User: Here is a nanobody designed against a TetR family transcriptional regulator from Alphaproteobacteria. How does it sit?

Target: MGRPSFRYKIIESGMQTVHERGFAGTGLREITAAAGVAQGSFTNHFSSKEEFGVAILDHYFDRLREVIAATLQDQSRTPAARLYAYFDAITDLLEQSGWRFGCLAGNMSLEASETSERLRERLVEIFAEWTQPFADAVRETQAAGASSPDADPDEAGAALLEAWHGAMLRMKVDRSAAPLRRFRHIILPAIVGPAPA

Starting nanobody: QVQLQESGGGLVQAGGSLRLSCAASGRTPMWFVSGWYRQAPGKERELVATIDILGPTGYADSVRGRFTIARDNAKNTVYLQMNSLNPEDTAVYYCNAGDFRSRKSKRNAYWGQGTQVTVSS

Co-folded model of the target and the binder:
Amino acid sequence: MGRPSFRYKIIESGMQTVHERGFAGTGLREITAAAGVAQGSFTNHFSSKEEFGVAILDHYFDRLREVIAATLQDQSRTPAARLYAYFDAITDLLEQSGWRFGCLAGNMSLEASETSERLRERLVEIFAEWTQPFADAVRETQAAGASSPDADPDEAGAALLEAWHGAMLRMKVDRSAAPLRRFRHIILPAIVGPAPA
Amino acid sequence: QVQLQESGGGLVQAGGSLRLSCAASGRTPMWFVSGWYRQAPGKERELVATIDILGPTGYADSVRGRFTIARDNAKNTVYLQMNSLNPEDTAVYYCNAGDFRSRKSKRNAYWGQGTQVTVSS
């Protein structure tokens, strides 16, 4: 009974495959083959491709929470510095992978919103939770006098995440950091003030 | 401080397989970007494979399809599975990890001591 869990293997390898090829474009045989497990192992752990889709979204967002904690929630930085640190960290990851991958949650939202109610509902929850630390950081920049208090911080936080996903969409098409730089140098300062010195 | 220790190297015949491990200890690292590099005698250290915290992987063309990088966060370990080895793969293999807060500085990149892989014909 000391055998490792195949569920974890399926999620890890499957998430990588879906990130590269898309959710609709990835079949169950590809998922099990990438994980190095027998085809029957998938149905032992997941009742449907949709259930697997939810599991990889949850796994991806767990990883993203680590980045959020280390940047947006790093109390050793000023509130504005936290926001810049988050986007700079993600930009560095996107550079390492050659501007090709984008965001798994963003990619899946474009595929799944009209074809899977279960995935759509989970993505609504994920984006709501994801938005909150941005809204909190914006609110803090306003309270610190680093940015205008006129914008509703909840709306501004949502708009930052939305604009960032738009920039990544264009980054993938262009195979270029330029859309991310436009976000970094035009959109982000307009909402939260200039980059810290 | 993060300390990286490689293991799993050794002598193997051409066509064989090895699995390298890179275990981290000390301060809990954020495995922002992790990788395997190798250095053959008289050559510069070259990138072999990378994996980032969100999942994407990258491979050198010379190892694509033969090598697989994987991460086990519960064990704080990064693996390199090396299949279909040939003598050109002979090198010292180093693991590397960057903390996202220090990724742009050489002083804050963490390296292991290396593990020798020797592939005999």

Advisor: It lies across a mostly helical surface. Numbering each chain sequentially, CDR2 puts Leu54 against the target's Tyr60, Arg63, Leu64 and Leu93, and Pro56 against its His19 and Phe101. Met30 and Phe32 in CDR1 and Phe100 in CDR3 cover a neighbouring patch that includes the target's Val67, Ala70 and Ala89. All structures and outcomes here come from computational predictions of the interface, not from measurement.

The best design so far, initially this one, serves as the reference for each candidate.

User: Is a candidate with arginine in place of Ser102 and asparagine in place of Ala109 a downgrade from the reference?

Advisor: No, it is predicted to be essentially a lateral move. Neither CDR3 position touches the target consistently, before or after, so the reference stays.

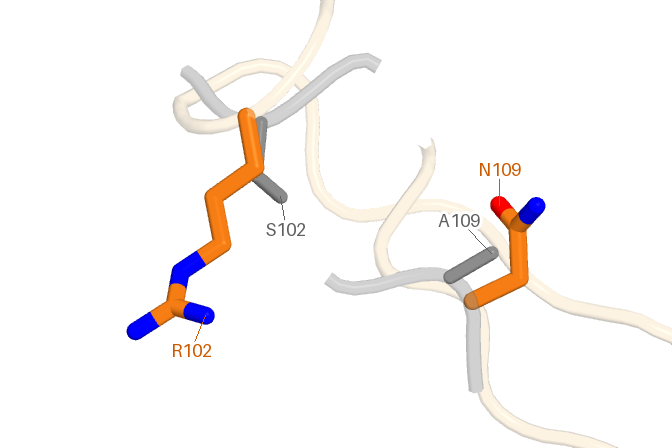
Arginine in place of Ser102 and asparagine in place of Ala109, with old side chains gray and new ones orange; target residues, blue in close-ups, are too distant to appear. In every panel, a dashed line is a polar contact in that particular model; the description keeps to bonds found in a majority of the models.

User: Does isoleucine in place of both Phe32 and Pro56, with alanine in place of Gly55, damage the interface?

Advisor: Yes, predicted binding suffers greatly, and no reliable pose emerges. In the reference, Phe32 rests on the target's Ala89 and Leu93, and Gly55 makes a backbone hydrogen bond to its Gln16. Glycine and proline may also set the CDR2 turn, but the mutations cannot be separated.

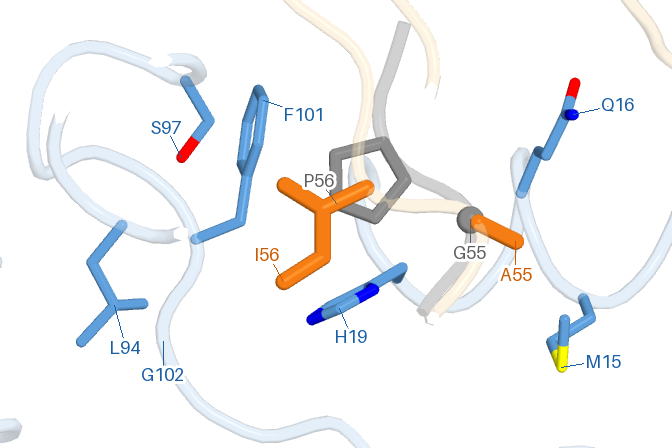
Isoleucine in place of Pro56 and alanine in place of Gly55, near the target's Gln16, His19 and Phe101.

User: True or false: valine in place of Ile53, proline in place of Leu54 and tryptophan in place of Thr57 strengthen binding.

Advisor: False; predicted binding is much weaker, with no trustworthy pose. Ile53 normally meets the target's Val67, while Thr57 only grazes the surface. Proline may both distort CDR2 and vacate Leu54's hydrophobic site.

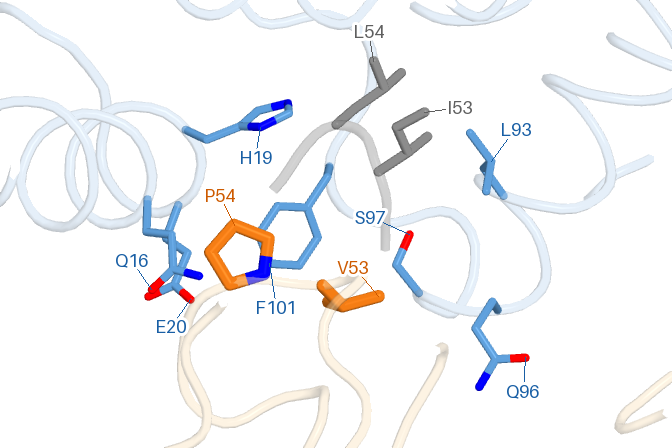
Proline in place of Leu54 and valine in place of Ile53, overlaid on the earlier pose, with the target's Gln16, His19 and Leu93.

User: Should isoleucine in place of Leu54, with valine in place of Pro56, count as a downgrade?

Advisor: Yes, a large predicted one, leaving the placement uncertain. Both replacements are hydrophobic but branch next to the backbone, so the sites at the target's Tyr60 and His19 may demand a particular shape.

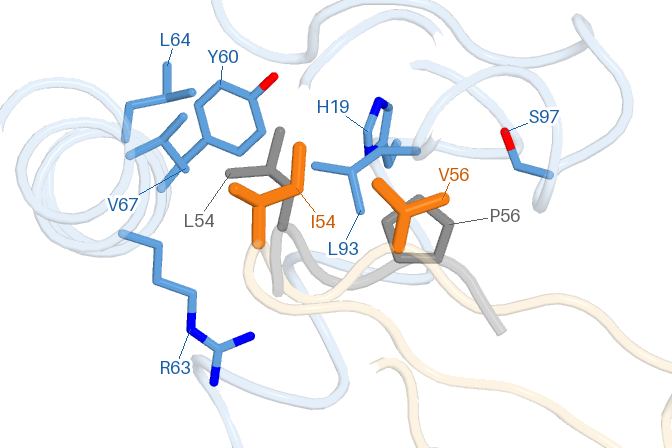
Isoleucine in place of Leu54 and valine in place of Pro56, near the target's His19, Tyr60 and Leu64.

User: Do leucine in place of Phe32, proline in place of Thr57 and glycine in place of Arg103 harm the interface?

Advisor: Yes, binding likely suffers in the model. Leu32 keeps the target's Ala89 but loses its Leu93, perhaps lacking the ring's reach, although the binder's Leu54 gains the target's Val67. Positions 57 and 103 remain marginal.

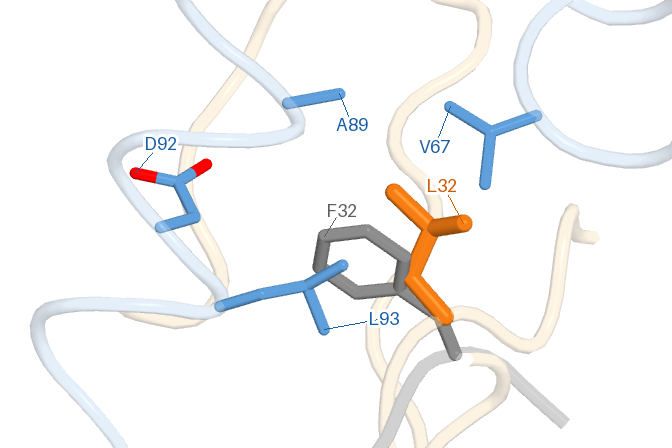
Leucine in place of Phe32, beside the target's Ala89 and Leu93.

User: True or false: isoleucine in place of Phe32, alanine in place of Thr50 and phenylalanine in place of Asp52 improve binding.

Advisor: False; computed binding falls sharply, and the pose is unresolved. In the reference's CDR2, Thr50 brushes the target's Gln96 and Asp52 lies against its Leu93. A ring at 52 may crowd that spot, but Phe32's loss could matter as much.

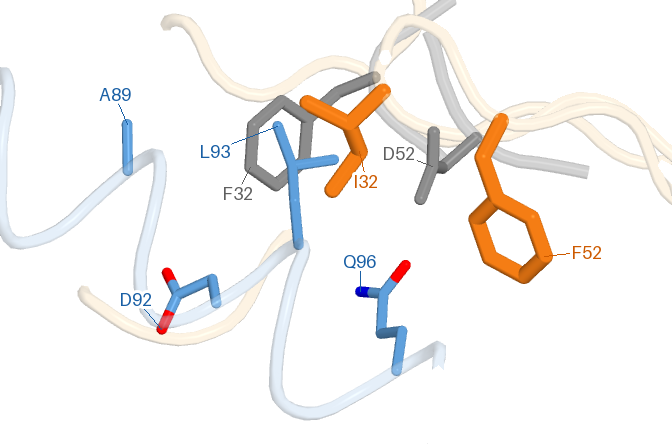
Isoleucine in place of Phe32 and phenylalanine in place of Asp52, near the target's Leu93 and Gln96.

User: Is methionine in place of Asp52, isoleucine in place of Pro56 and tyrosine in place of Arg103 a step down?

Advisor: Yes, a steep one by prediction, without a dependable pose. Arg103 only skims the target's Asp92, so suspicion falls more on CDR2, where proline's packing against the target's His19 and Phe101 is again disturbed.

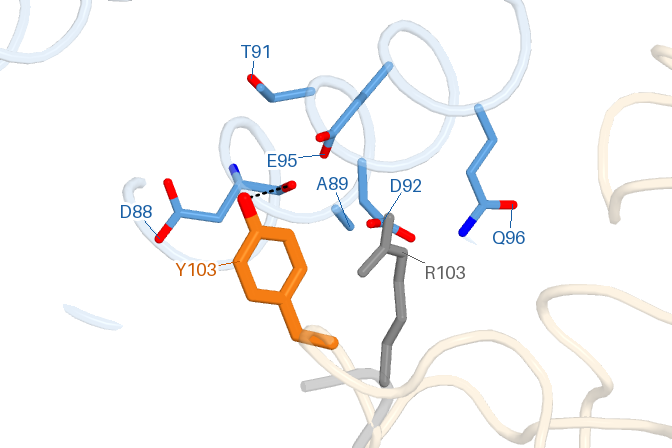
Tyrosine in place of Arg103, near the target's Asp92 and Glu95.

User: Would glycine in place of Phe32, threonine in place of Ile51 and phenylalanine in place of Leu54 damage the interface?

Advisor: Yes, modelled binding suffers badly, and no clear pose remains. Glycine removes the side chain covering the target's Ala89 and Leu93, while phenylalanine may be too bulky for Leu54's site. Ile51, in CDR2, has only a glancing contact with the target's Gln16.

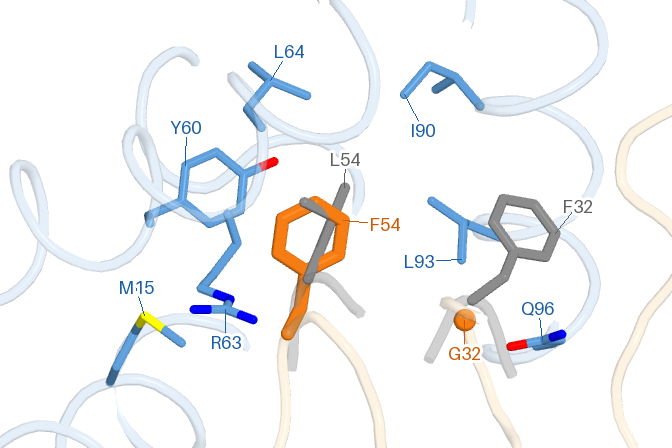
Phenylalanine in place of Leu54 and glycine in place of Phe32, with the target's Tyr60, Leu64 and Leu93.

User: True or false: methionine in place of Leu54 and lysine in place of Arg103 strengthen binding.

Advisor: False; expected binding is far weaker, with no settled pose. Lysine keeps the charge at a peripheral position, so the likelier cause is flexible methionine failing to match leucine's fit among the target's Tyr60, Leu64 and Leu93.

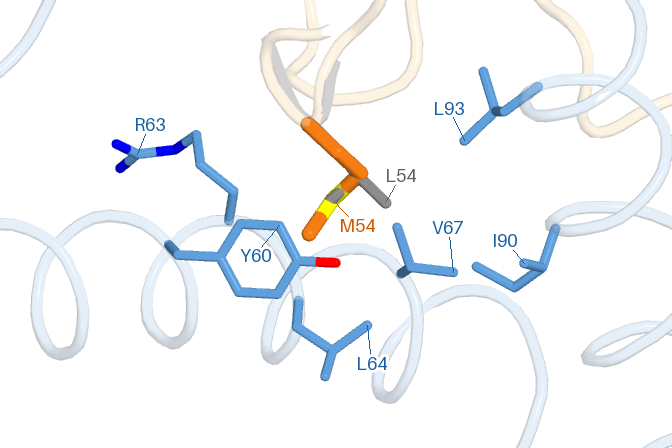
Methionine in place of Leu54, among the target's Tyr60, Arg63, Leu64 and Leu93.

User: Is tyrosine in place of both Met30 and Phe100 a downgrade?

Advisor: Yes, a predicted downgrade. Position 30 loses the target's Glu66 and Val67, and position 100 keeps its Ala89 but loses Ala70 and Thr71. The binder's Phe32 trades the target's Ala89 and Leu93 for Ala70, and Leu54 gains a backbone hydrogen bond to its His19. The larger, more polar side chains may fit this patch poorly.

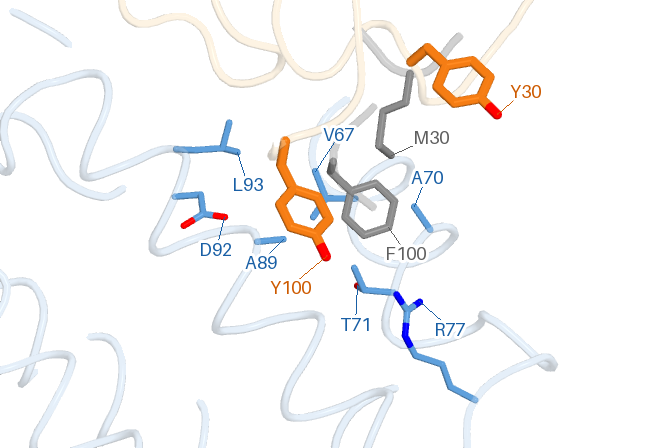
Tyrosine in place of Phe100 and Met30, near the target's Val67, Ala70 and Ala89.

User: Do asparagine in place of Phe32, glutamate in place of Ile53 and threonine in place of Arg101 hurt the interface?

Advisor: Yes, predicted binding suffers severely, and the pose is indeterminate. The binder's Arg101, in CDR3, hardly reaches the target's Arg77. The other mutations replace hydrophobic groups facing the target's Val67, Ala89 and Leu93 with polar ones that are probably costly to bury.

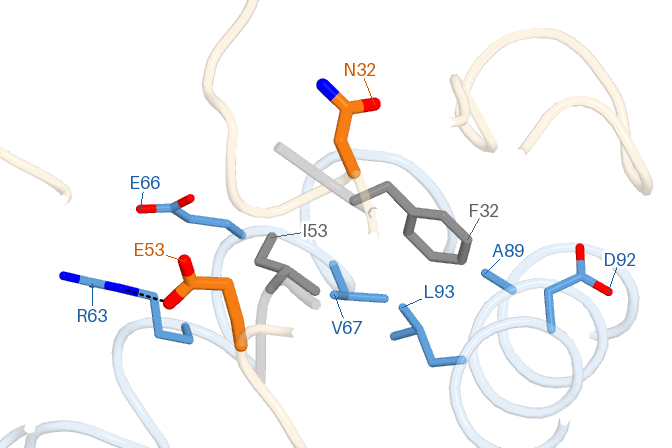
Glutamate in place of Ile53 and asparagine in place of Phe32, near the target's Glu66, Val67 and Leu93.

User: True or false: valine in place of Ile53 and isoleucine in place of Pro56 tighten binding.

Advisor: False; modelled binding is much weaker, with no credible pose. Valine has less reach toward the target's Val67, and isoleucine lacks proline's backbone restraint. Either could be responsible.

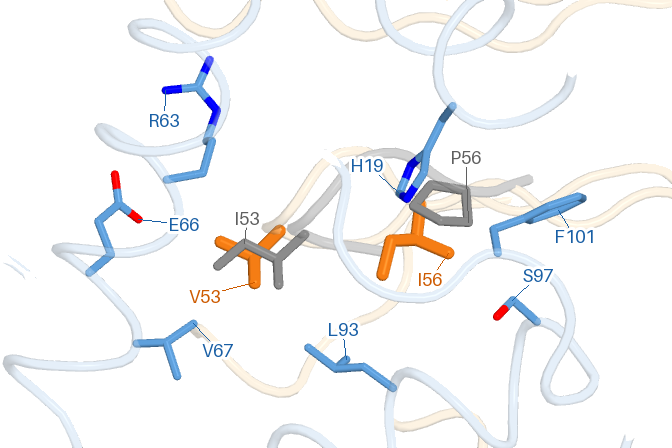
Valine in place of Ile53 and isoleucine in place of Pro56, near the target's His19, Val67 and Phe101.

User: Should asparagine in place of Asp52, with histidine in place of Gly98, be considered a downgrade?

Advisor: No, a predicted upgrade, and this candidate becomes the reference. Asn52 still rests on the target's Leu93, but now hydrogen-bonds to its backbone, and both packs against and hydrogen-bonds to the target's Gln96. A neutral amide can donate hydrogen bonds where aspartate cannot, which plausibly explains the gain. Position 98, in CDR3, makes no stable contact either way, though an indirect contribution is possible.

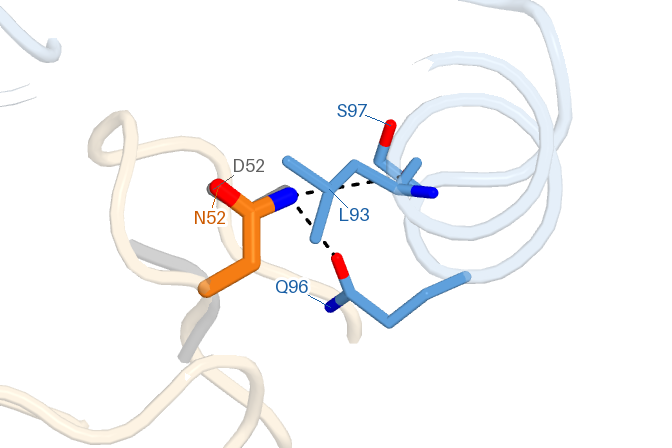
Asparagine in place of Asp52, with the target's Leu93, Gln96 and Ser97.

User: Do threonine in place of Ile53, valine in place of Leu54 and tyrosine in place of Phe100 damage this interface?

Advisor: Yes, computed binding suffers heavily, with no reliable placement. In the new reference, Ile53 covers the target's Glu66, Val67 and Leu93, and Phe100 its Ala70. Shrinking both CDR2 side chains probably leaves the centre underfilled.

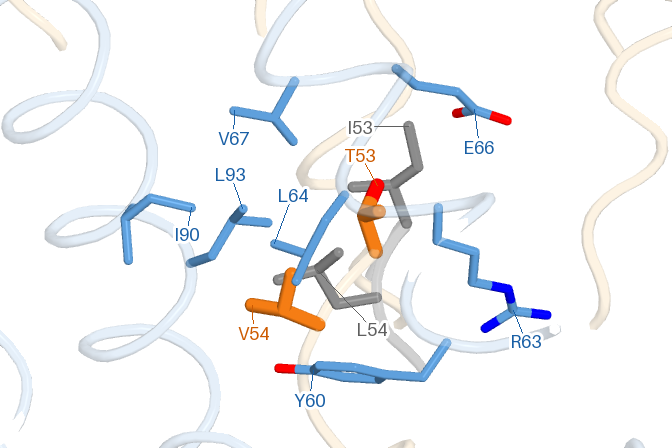
Valine in place of Leu54 and threonine in place of Ile53, near the target's Tyr60, Val67 and Leu93.

User: True or false: isoleucine in place of both Thr57 and Phe100 strengthens binding.

Advisor: False; predicted binding gets weaker. Ile57 gains packing and a backbone hydrogen bond with the target's Gln16, and Ile100 exchanges the target's Ala70 for Val67, Ala89 and Leu93. But the pose shifts and the binder's Phe32 loses those last two partners, which may outweigh the gains.

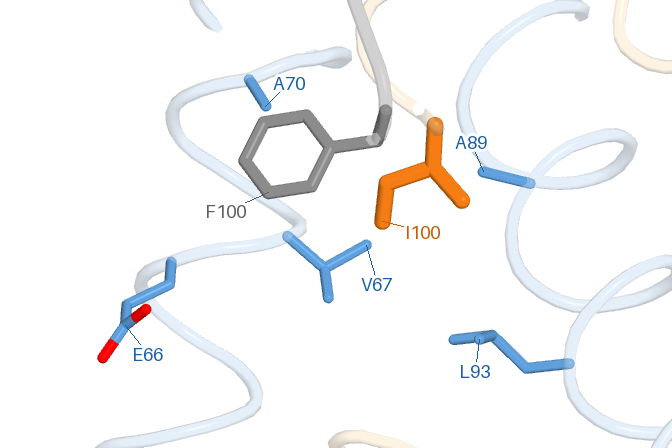
Isoleucine in place of Phe100, near the target's Val67, Ala89 and Leu93.

User: Is leucine in place of Phe100, glycine in place of Arg103 and serine in place of Lys104 a downgrade?

Advisor: No, a predicted upgrade, so all three carry into the reference. Leu100 keeps the target's Ala70 and adds its Ala89, while the binder's Phe32 gains the target's Val67. Gly103 gives up a salt bridge that arginine makes with the target's Asp92 in the preceding reference, and position 104 stays clear of the target. Better hydrophobic packing may be the reason, but no mutation is isolated.

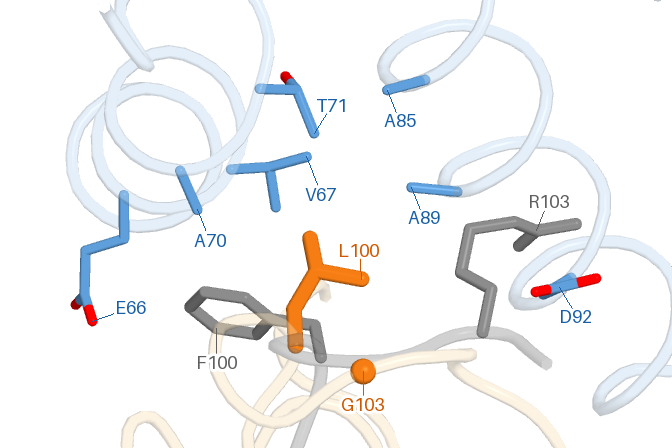
Leucine in place of Phe100 and glycine in place of Arg103, near the target's Ala70, Ala89 and Asp92.

User: Would isoleucine in place of Val33 and leucine in place of Ser34 damage the interface?

Advisor: Yes, predicted binding suffers greatly. Ile33 presses on the target's Leu93 and Gln96, which valine only brushes, while position 34 stays out of contact. The pose shifts and CDR2 gains contacts, but Met30 loses the target's Val67, and Phe32 its Ala89 and Leu93. Extra bulk may lever CDR1 out of place.

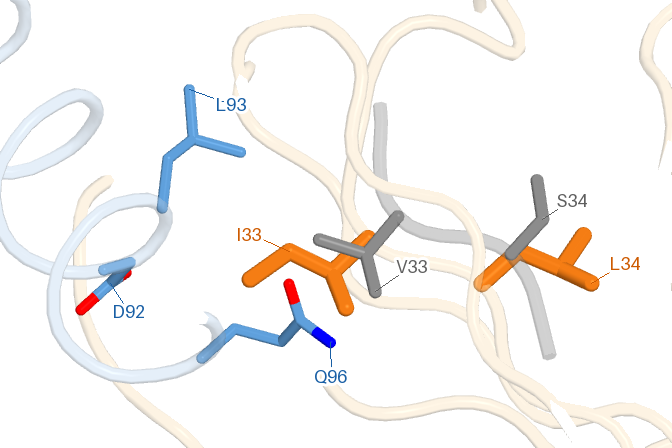
Isoleucine in place of Val33 and leucine in place of Ser34, near the target's Leu93 and Gln96.

User: Which design comes out best?

Advisor: The one carrying Asn52, His98, Leu100, Gly103 and Ser104. Its predicted binding is far better than the start's, and its interface is confidently modelled.

Final nanobody: QVQLQESGGGLVQAGGSLRLSCAASGRTPMWFVSGWYRQAPGKERELVATINILGPTGYADSVRGRFTIARDNAKNTVYLQMNSLNPEDTAVYYCNAHDLRSGSSKRNAYWGQGTQVTVSS

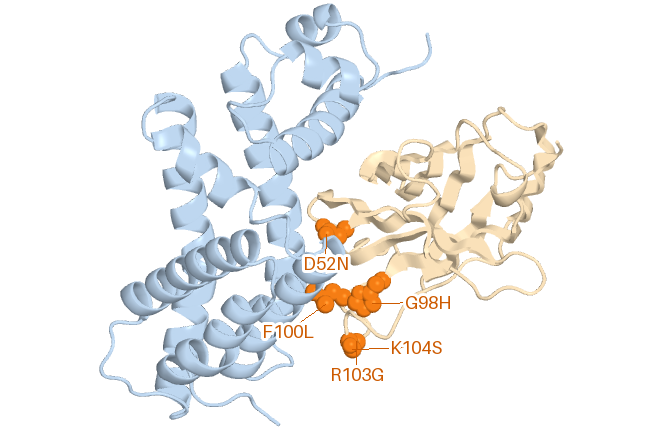
The final complex, with the target pale blue, the binder pale orange and the mutated side chains as orange spheres.

User: What does this target want from a binder?

Advisor: The predictions favor closely fitted hydrophobic side chains around the target's Val67 and Leu93. The binder's Ile53 and Leu54 fill the centre, Pro56 meets the target's His19 and Phe101, and Met30, Phe32 and Leu100 cover the patch around its Val67, Ala70 and Ala89.

At the rim, they favor a small neutral amide at 52, hydrogen-bonding to the target's Gln96. In the final model, the binder's Thr50 bonds to that glutamine too, Lys106 forms a salt bridge with the target's Glu95, and framework Arg71 and Asn73 make backbone hydrogen bonds with its Tyr8. The Arg103 salt bridge appears dispensable.

They disfavor replacing Phe32, Ile53, Leu54 or Pro56, even conservatively, enlarging 33 and 34 together, and gaining contacts at the cost of Phe32's hold on the target's Ala89 and Leu93. Since every candidate combines mutations, each preference at a single position remains an inference.